Designing a nanobody against an HPt domain

How can a binder grip a helical surface that mixes positive and negative charges with aromatic and aliphatic side chains? Each charge it covers needs a partner to replace lost water, while each nonpolar patch needs a close fit. That is the problem posed by this site on an HPt domain-containing protein from Bdellovibrionales.

Target sequence: MQTSYNIPPELKDTIPGYLSRRDQDIQALKTFAANEDFASMRSLGHKLKGNGSSFGFDQITEFGEQIMKACDAKNMLEINRLISSFEDEVVNIKSVVL

Starting nanobody: QVQLVESGGGLAQAGGSLRLSCAASGRTSSIASSAWFRQPPGKEREFVAAGDWSTGKTYYADSVKGRFTISRDNAKNTVYLQMNSLKPEDTAVYYCAADATSPTADRGEYLYWGQGTQVTVSS

Here is the predicted structure of the unmutated complex.
């Protein structure tokens, strides 16, 4: 489990808002998964891939990439596993940085 | 899945007005926020305005505050950008964006994008 993060100093004040949007993303993913809306989940994965590392959260970028791959395969078991793991990672980030 | 289509662009004179529309179709109930971005000639896409549809709050780039207004007609699944007091520097391709989360000025935070509509403001 990661115990520190290399957050760019200029972004430090933005981290609570960033993580709040990731909570909303998790709820959106659960809804999309219940509807088997692979296209929306893939778009959300792409969003995470594009923003995670910029804020110092390489694992969020990796979750984005894995969600995209699981959506391309239409693998619901992997998608649900990834959503759960992503939720756990956001909890861990909050415990370390907030 | 959501599709966004912009319309209402065109040619305007400096000091004039235009109203852009962004029609949404598909699973529009997943949209919690919308935004307008623009890409001036030879520049990167920049934030213009955003709306949070759960709270009704709106946000604007400093360069458009007091001149532009974002709004939504929920019954028509359409978001508008009312552009008043237009300036030549408002010339750009305008893009509609939407997301399942609260809005930001960061174009990387939006799930859905339209194809864009050209606005040209002559002096």
């Amino acid at each position: 489990m990661q115990t520190s993060y290399n957050i760019p100093p200029e972004l430090k004040d933005t981290i609570p808002g960033y993580l709040s949007r990731r909570d909303q993303d998790i709820q959106a993913l659960k809804t999309f998964a219940a509807n088997e809306d692979f296209a929306s989940m893939r778009s959300l994965g792409h969003k995470l891939k594009g923003n995670g590392s910029s804020f110092g959260f390489d694992q969020i970028t990796e979750f984005g990439e894995q969600i995209m791959k699981a959506c391309d395969a239409k693998n619901m078991l992997e998608i649900n596993r990834l959503i759960s793991s992503f939720e756990d990672e956001v909890v861990n980030i909050k415990s370390v940085v907030l | 899945q959501v599709q966004l289509v912009e319309s209402g662009g065109g040619l305007a004179q400096a000091g004039g007005s235009l109203r852009l529309s962004c029609a949404a179709s598909g699973r529009t109930s997943s949209i919690a926020s919308s935004a307008w971005f623009r890409q001036p000639p030879g520049k990167e896409r920049e934030f213009v305005a955003a709306g949070d549809w759960s709270t009704g709050k709106t946000y604007y780039a400093d360069s458009v505050k007091g001149r532009f207004t974002i709004s939504r007609d929920n019954a028509k699944n359409t978001v508008y950008l009312q552009m008043n007091s237009l300036k030549p520097e408002d010339t750009a391709v305008y893009y509609c964006a939407a997301d399942a989360t609260s809005p930001t000025a960061d174009r990387g935070e939006y799930l859905y994008w339209g194809q864009g509509t050209q606005v040209t403001v002559s002096s």

All structures and binding effects described here are computed, and none is measured. Residues are numbered sequentially along each chain, without an antibody numbering scheme. Every edit is to the binder, whose CDR3 loop makes most of the contacts. Each variant is compared with the current lead, initially the starting nanobody.

Q: In CDR3, Thr101 rests on target Gln24, and Tyr112 hydrogen-bonds to target Ser40. Glu109 forms salt bridges with the target's Arg21 and Arg22 and a hydrogen bond with its Asn51. What do T101W, E109L and Y112W do?

A: Predicted affinity decreases sharply, and no reliable pose emerges. Leucine cannot pair with arginine, which may contribute, as may the bulk of the tryptophans.

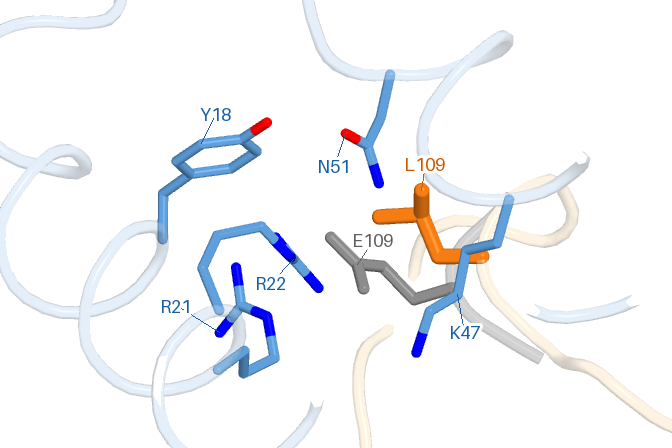
E109L is overlaid on the earlier pose near Arg21, Arg22 and Asn51, with the old side chain gray, the new one orange and target residues blue. Here and below, any dashes link polar atoms that lie close in one sampled model; a bond that most other predictions lack is treated as absent in the text.

Q: Binder Leu111, also in CDR3, sits among target Phe32, Ser43, Leu44 and Lys47. What if L111H joins T101S and E109Y, at the Gln24 and arginine contacts?

A: The variant underperforms badly in silico, with no settled placement. It removes a negative charge and puts a polar ring against a largely nonpolar patch, and either could be costly.

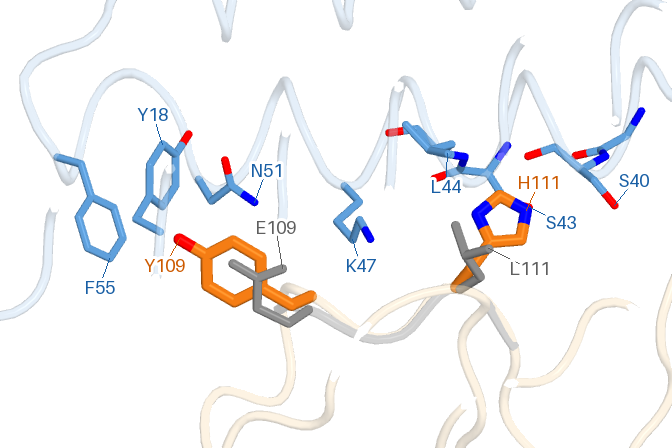
E109Y and L111H are superimposed on the earlier pose near target Tyr18, Leu44 and Lys47.

Q: Arg27 in CDR1 leans on target Asp37. In CDR3, Ser102 hydrogen-bonds to target Gln24 through backbone and side chain, and Tyr110 grazes target Lys47. How do R27W, S102L and Y110V fare?

A: They are predicted to be highly damaging, leaving the pose uncertain. Losing a positive charge beside Asp37 or crowding Gln24 might be responsible.

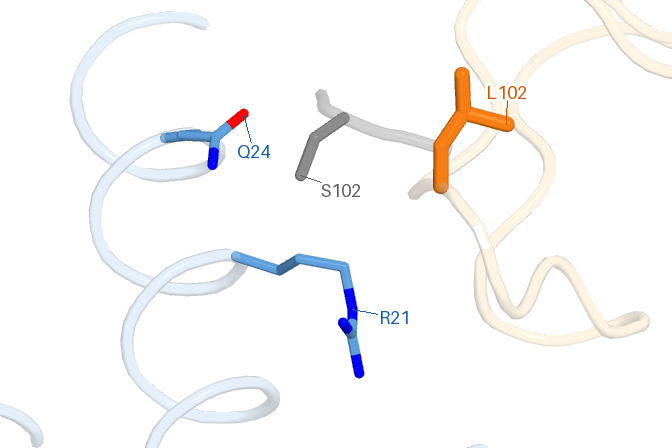
S102L is placed on the earlier pose beside target Arg21 and Gln24.

Q: Asp99 in CDR3 pairs with target Lys47 but lies near the like-charged target Asp25. Ser54 in CDR2 makes no lasting contact. What follows from S54A and D99L, with T101I beside target Gln24?

A: A much weaker binder is expected, and its position is unresolved. Any relief from repulsion may be outweighed by losing the salt bridge.

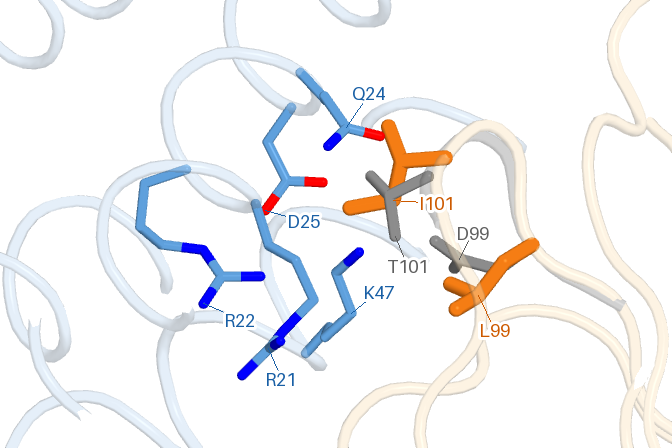
T101I and D99L are overlaid on the earlier pose near target Gln24, Asp25 and Lys47.

Q: What happens when E109W and Y112S replace the binder's partners for the target's arginines and Ser40?

A: Predicted affinity falls steeply, with no dependable pose. Tryptophan can stack on arginine but cannot balance its charge, and serine may be too short to reach Ser40.

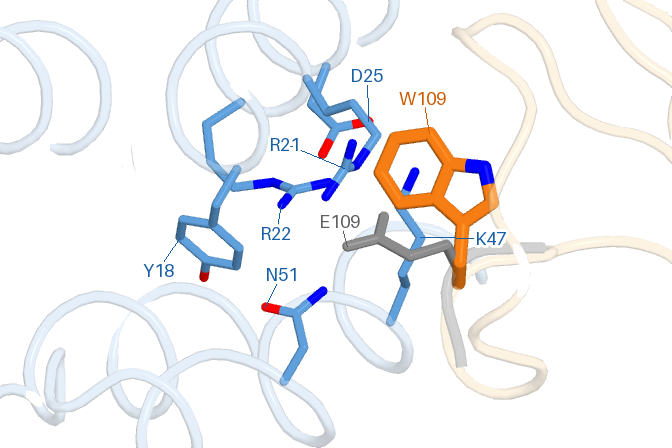
E109W is set on the earlier pose among target Tyr18, Arg21 and Arg22.

Q: S102G removes the hydroxyl that bonds to target Gln24, while R107E reverses a CDR3 charge that has no regular partner. What is the effect?

A: The pair strongly underperforms in silico and yields no trustworthy pose. The contacts do not reveal which edit matters, or why.

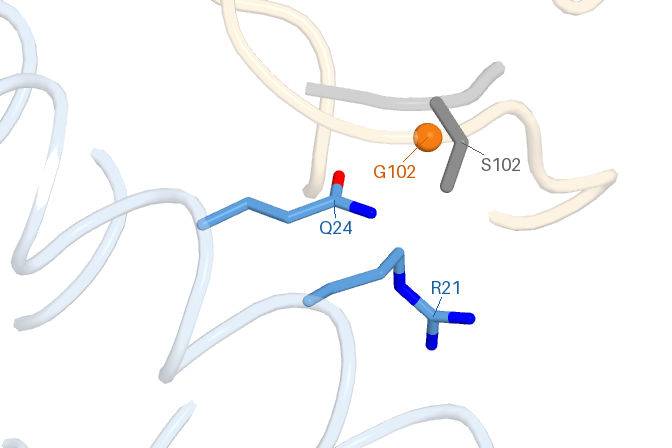
S102G is shown with target Arg21 and Gln24.

Q: Ser30 in CDR1 touches target Phe32. How does S30G do alongside E109D at the target's arginines and Y110F at the edge of its Lys47?

A: The variant is expected to be a weaker binder, again without a firm pose. Aspartate keeps the charge but has less reach, which could strain the salt bridges.

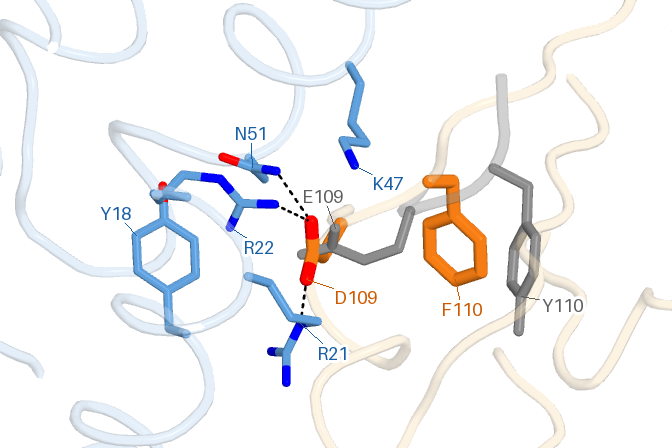
E109D and Y110F are shown near target Arg21, Arg22 and Lys47.

Q: What about S102T, E109Y and Y112L, which change the hydrogen-bond partners of target Gln24, Asn51 and Ser40?

A: The set is predicted to be severely damaging, and no convincing complex forms. Every variant replacing binder Glu109 has lost ground, suggesting that its salt bridges matter, though it is never changed alone.

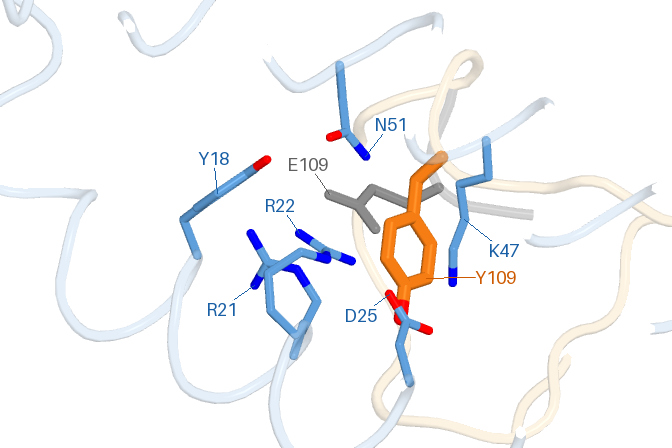
E109Y is superimposed on the earlier pose near target Arg21, Arg22 and Asn51.

Q: Thr104 in CDR3 lies against target Arg21. What comes of T104S, with L111F at the target's Leu44 patch and Y112R at its Ser40?

A: Predicted affinity drops greatly, and the pose is undetermined. Phenylalanine may be too large for the patch, and arginine brings positive charge toward a site already rich in it.

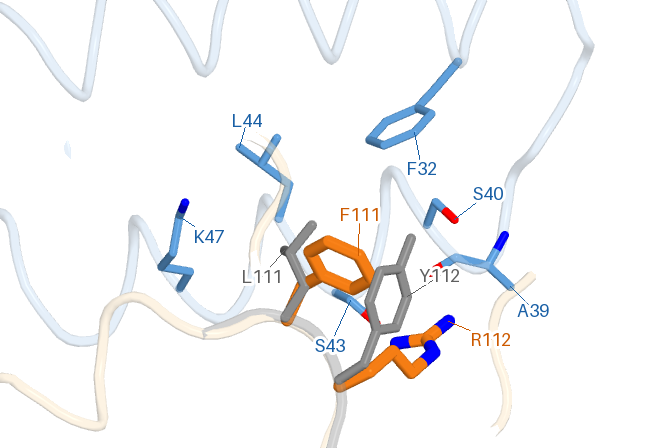
L111F and Y112R are overlaid on the earlier pose near target Phe32, Ser40 and Leu44.

Q: D99E, T101D and T104V alter the residues touching target Lys47, Gln24 and Arg21, respectively. How does this variant compare?

A: It underperforms by a wide margin in silico, with no clear placement. The new aspartate and the longer glutamate could both be repelled by target Asp25.

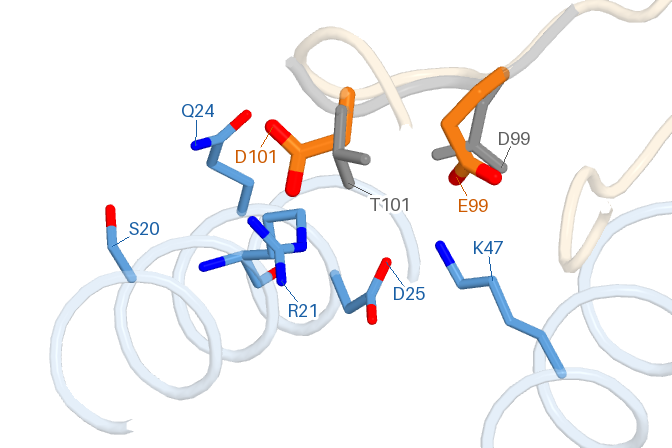
T101D and D99E are placed on the earlier pose near target Gln24, Asp25 and Lys47.

Q: What do R27K, L111N and Y112E do at the contacts with target Asp37, the Leu44 patch and Ser40?

A: A far weaker binder is expected, and no credible pose appears. Lysine preserves the charge, so suspicion falls more on trading two large, mostly nonpolar side chains for polar ones.

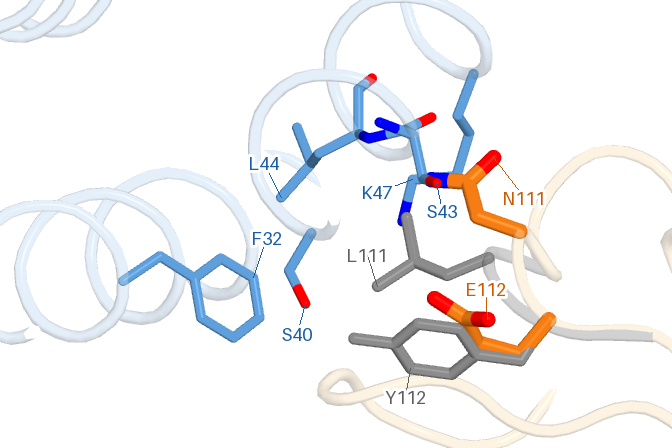
L111N and Y112E are set on the earlier pose near target Phe32, Ser40 and Leu44.

Q: S30M lengthens the side chain on target Phe32, and T104E puts an acid where threonine meets target Arg21. What results?

A: The edits are predicted to be very damaging, and the placement is unreliable. Both look chemically complementary, but there may be no room for longer side chains.

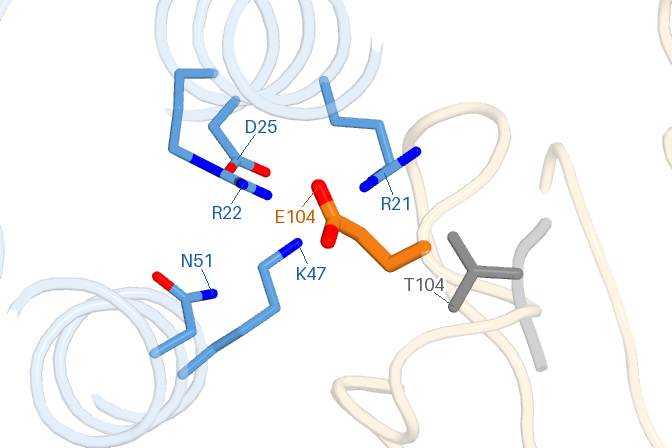
T104E is overlaid on the earlier pose near target Arg21, Arg22 and Asp25.

Q: Gly108 in CDR3 brushes target Lys47 and Asn51. How does G108Q fare with D99W at the Lys47 salt bridge and T104Y on target Arg21?

A: Predicted affinity decreases heavily, with no well-defined pose. The lost salt bridge and the added bulk are both plausible causes.

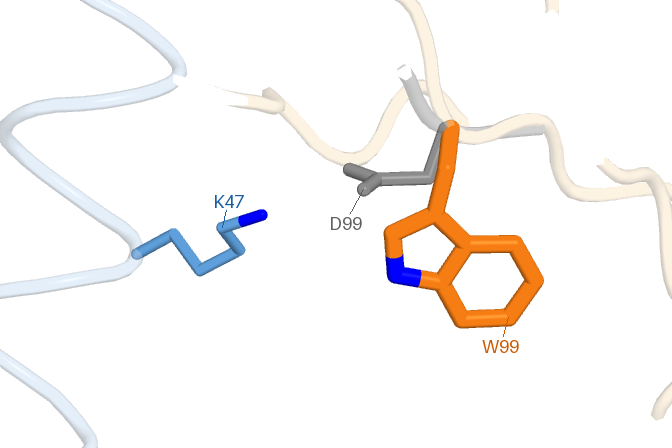
D99W is superimposed on the earlier pose beside target Lys47.

Q: What happens with T101S, T104S and L111I, at target Gln24, Arg21 and the Leu44 patch?

A: This variant greatly outperforms the current lead in silico and takes its place, so all three edits carry forward. Binder Ser101 still touches Gln24 and gains a hydrogen bond to target Asp25, while Ser104 and Ile111 keep their predecessors' contacts. Smaller side chains may let the loop seat better. Both serines also appeared in variants that underperformed, so their companions evidently matter, and no single edit can take the credit.

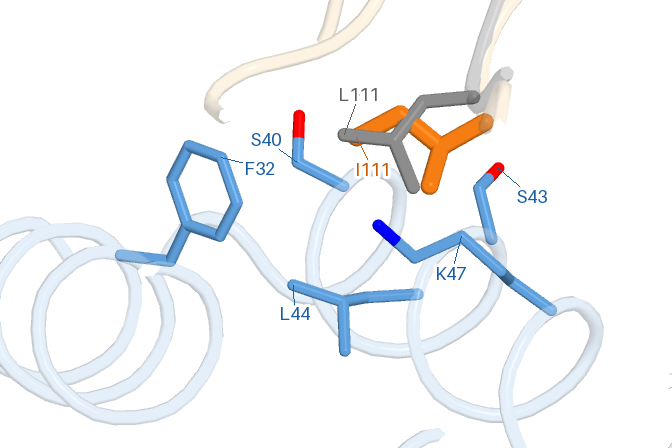
L111I is shown among target Phe32, Ser43, Leu44 and Lys47.

Q: In the current lead, the backbone of Gly108 hydrogen-bonds to target Asn51, and Tyr110 still skims target Lys47. What do G108N and Y110W change?

A: They are predicted to be advantageous, and both are kept in the new lead. Binder Asn108 retains the backbone bond and Trp110 hardly meets Lys47, so the contacts leave the gain unexplained.

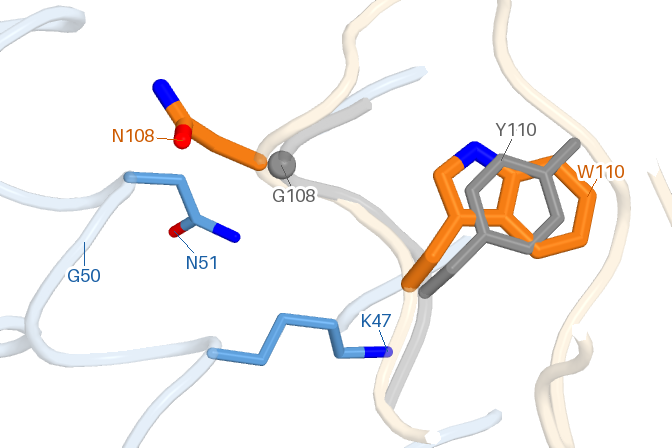
G108N and Y110W are shown near target Lys47, Gly50 and Asn51.

Q: Lys57 in CDR2 has no consistent contact, Ser102 still bonds to target Gln24, and Asp106 in CDR3 just reaches target Phe55. How do K57R, S102G and D106Y fare?

A: The variant is expected to be a stronger binder and becomes the current lead. Binder Tyr106 settles against target Leu11, Thr14 and Phe55, a surface that probably suits a ring better than a charge. Gly102 keeps the backbone bond to Gln24, and Arg57 stays unengaged. Elsewhere, binder Ser101 gains a bond to the backbone of target Arg21, and Glu109 now rests on target Tyr18. The hydrogen bonds from binder Gln1 to target Asp37 and from Tyr112 to target Ser40 disappear. S102G underperformed earlier with R107E, so its effect cannot be judged apart from its context.

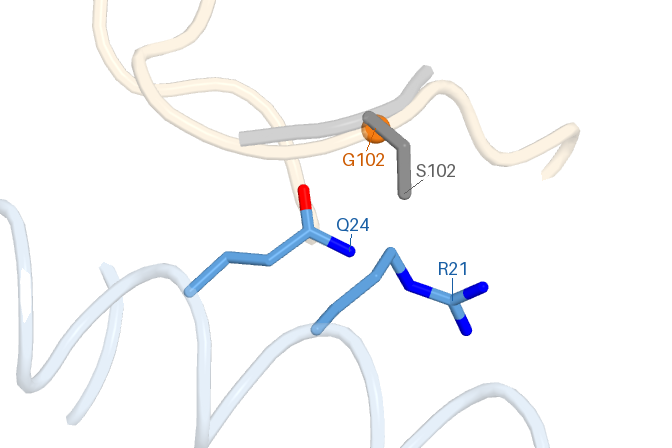
S102G is shown beside target Arg21 and Gln24.

This lead is the best design overall, with a confidently modelled interface and far higher predicted affinity than the start.

Final nanobody: QVQLVESGGGLAQAGGSLRLSCAASGRTSSIASSAWFRQPPGKEREFVAAGDWSTGRTYYADSVKGRFTISRDNAKNTVYLQMNSLKPEDTAVYYCAADASGPSAYRNEWIYWGQGTQVTVSS

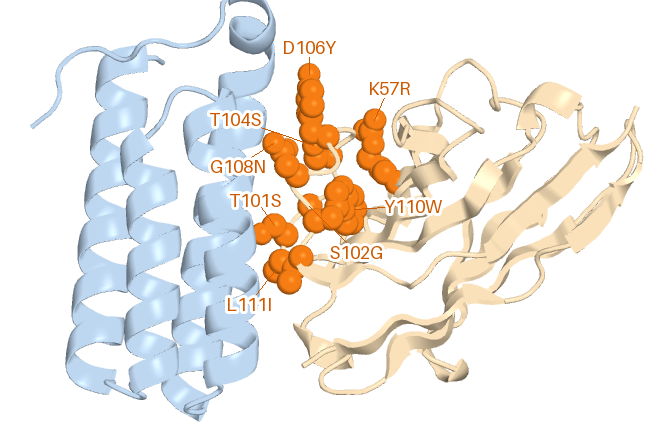
The final complex shows the target in pale blue, the binder in pale orange and side chains changed from the start as orange spheres.

What does this target want? The predictions favor keeping binder Glu109 against target Arg21 and Arg22, and binder Asp99 against target Lys47. They favor small residues at binder positions 101, 102 and 104, along the helix bearing Arg21, Gln24 and Asp25. Position 111 suits a branched aliphatic side chain against target Leu44, and position 106 an aromatic ring against target Leu11 and Phe55. At the margins, binder Arg27 pairs with target Asp37, Ser30 touches Phe32, Asn108 bonds to Asn51 and Tyr112 rests on Ser43.

The predictions disfavor variants that replace either CDR3 acid anchor, add bulk at 101, 102 or 104, put polar or aromatic groups at 111, or give up Tyr112. Because the edits always come in groups, these preferences are inferences from combinations.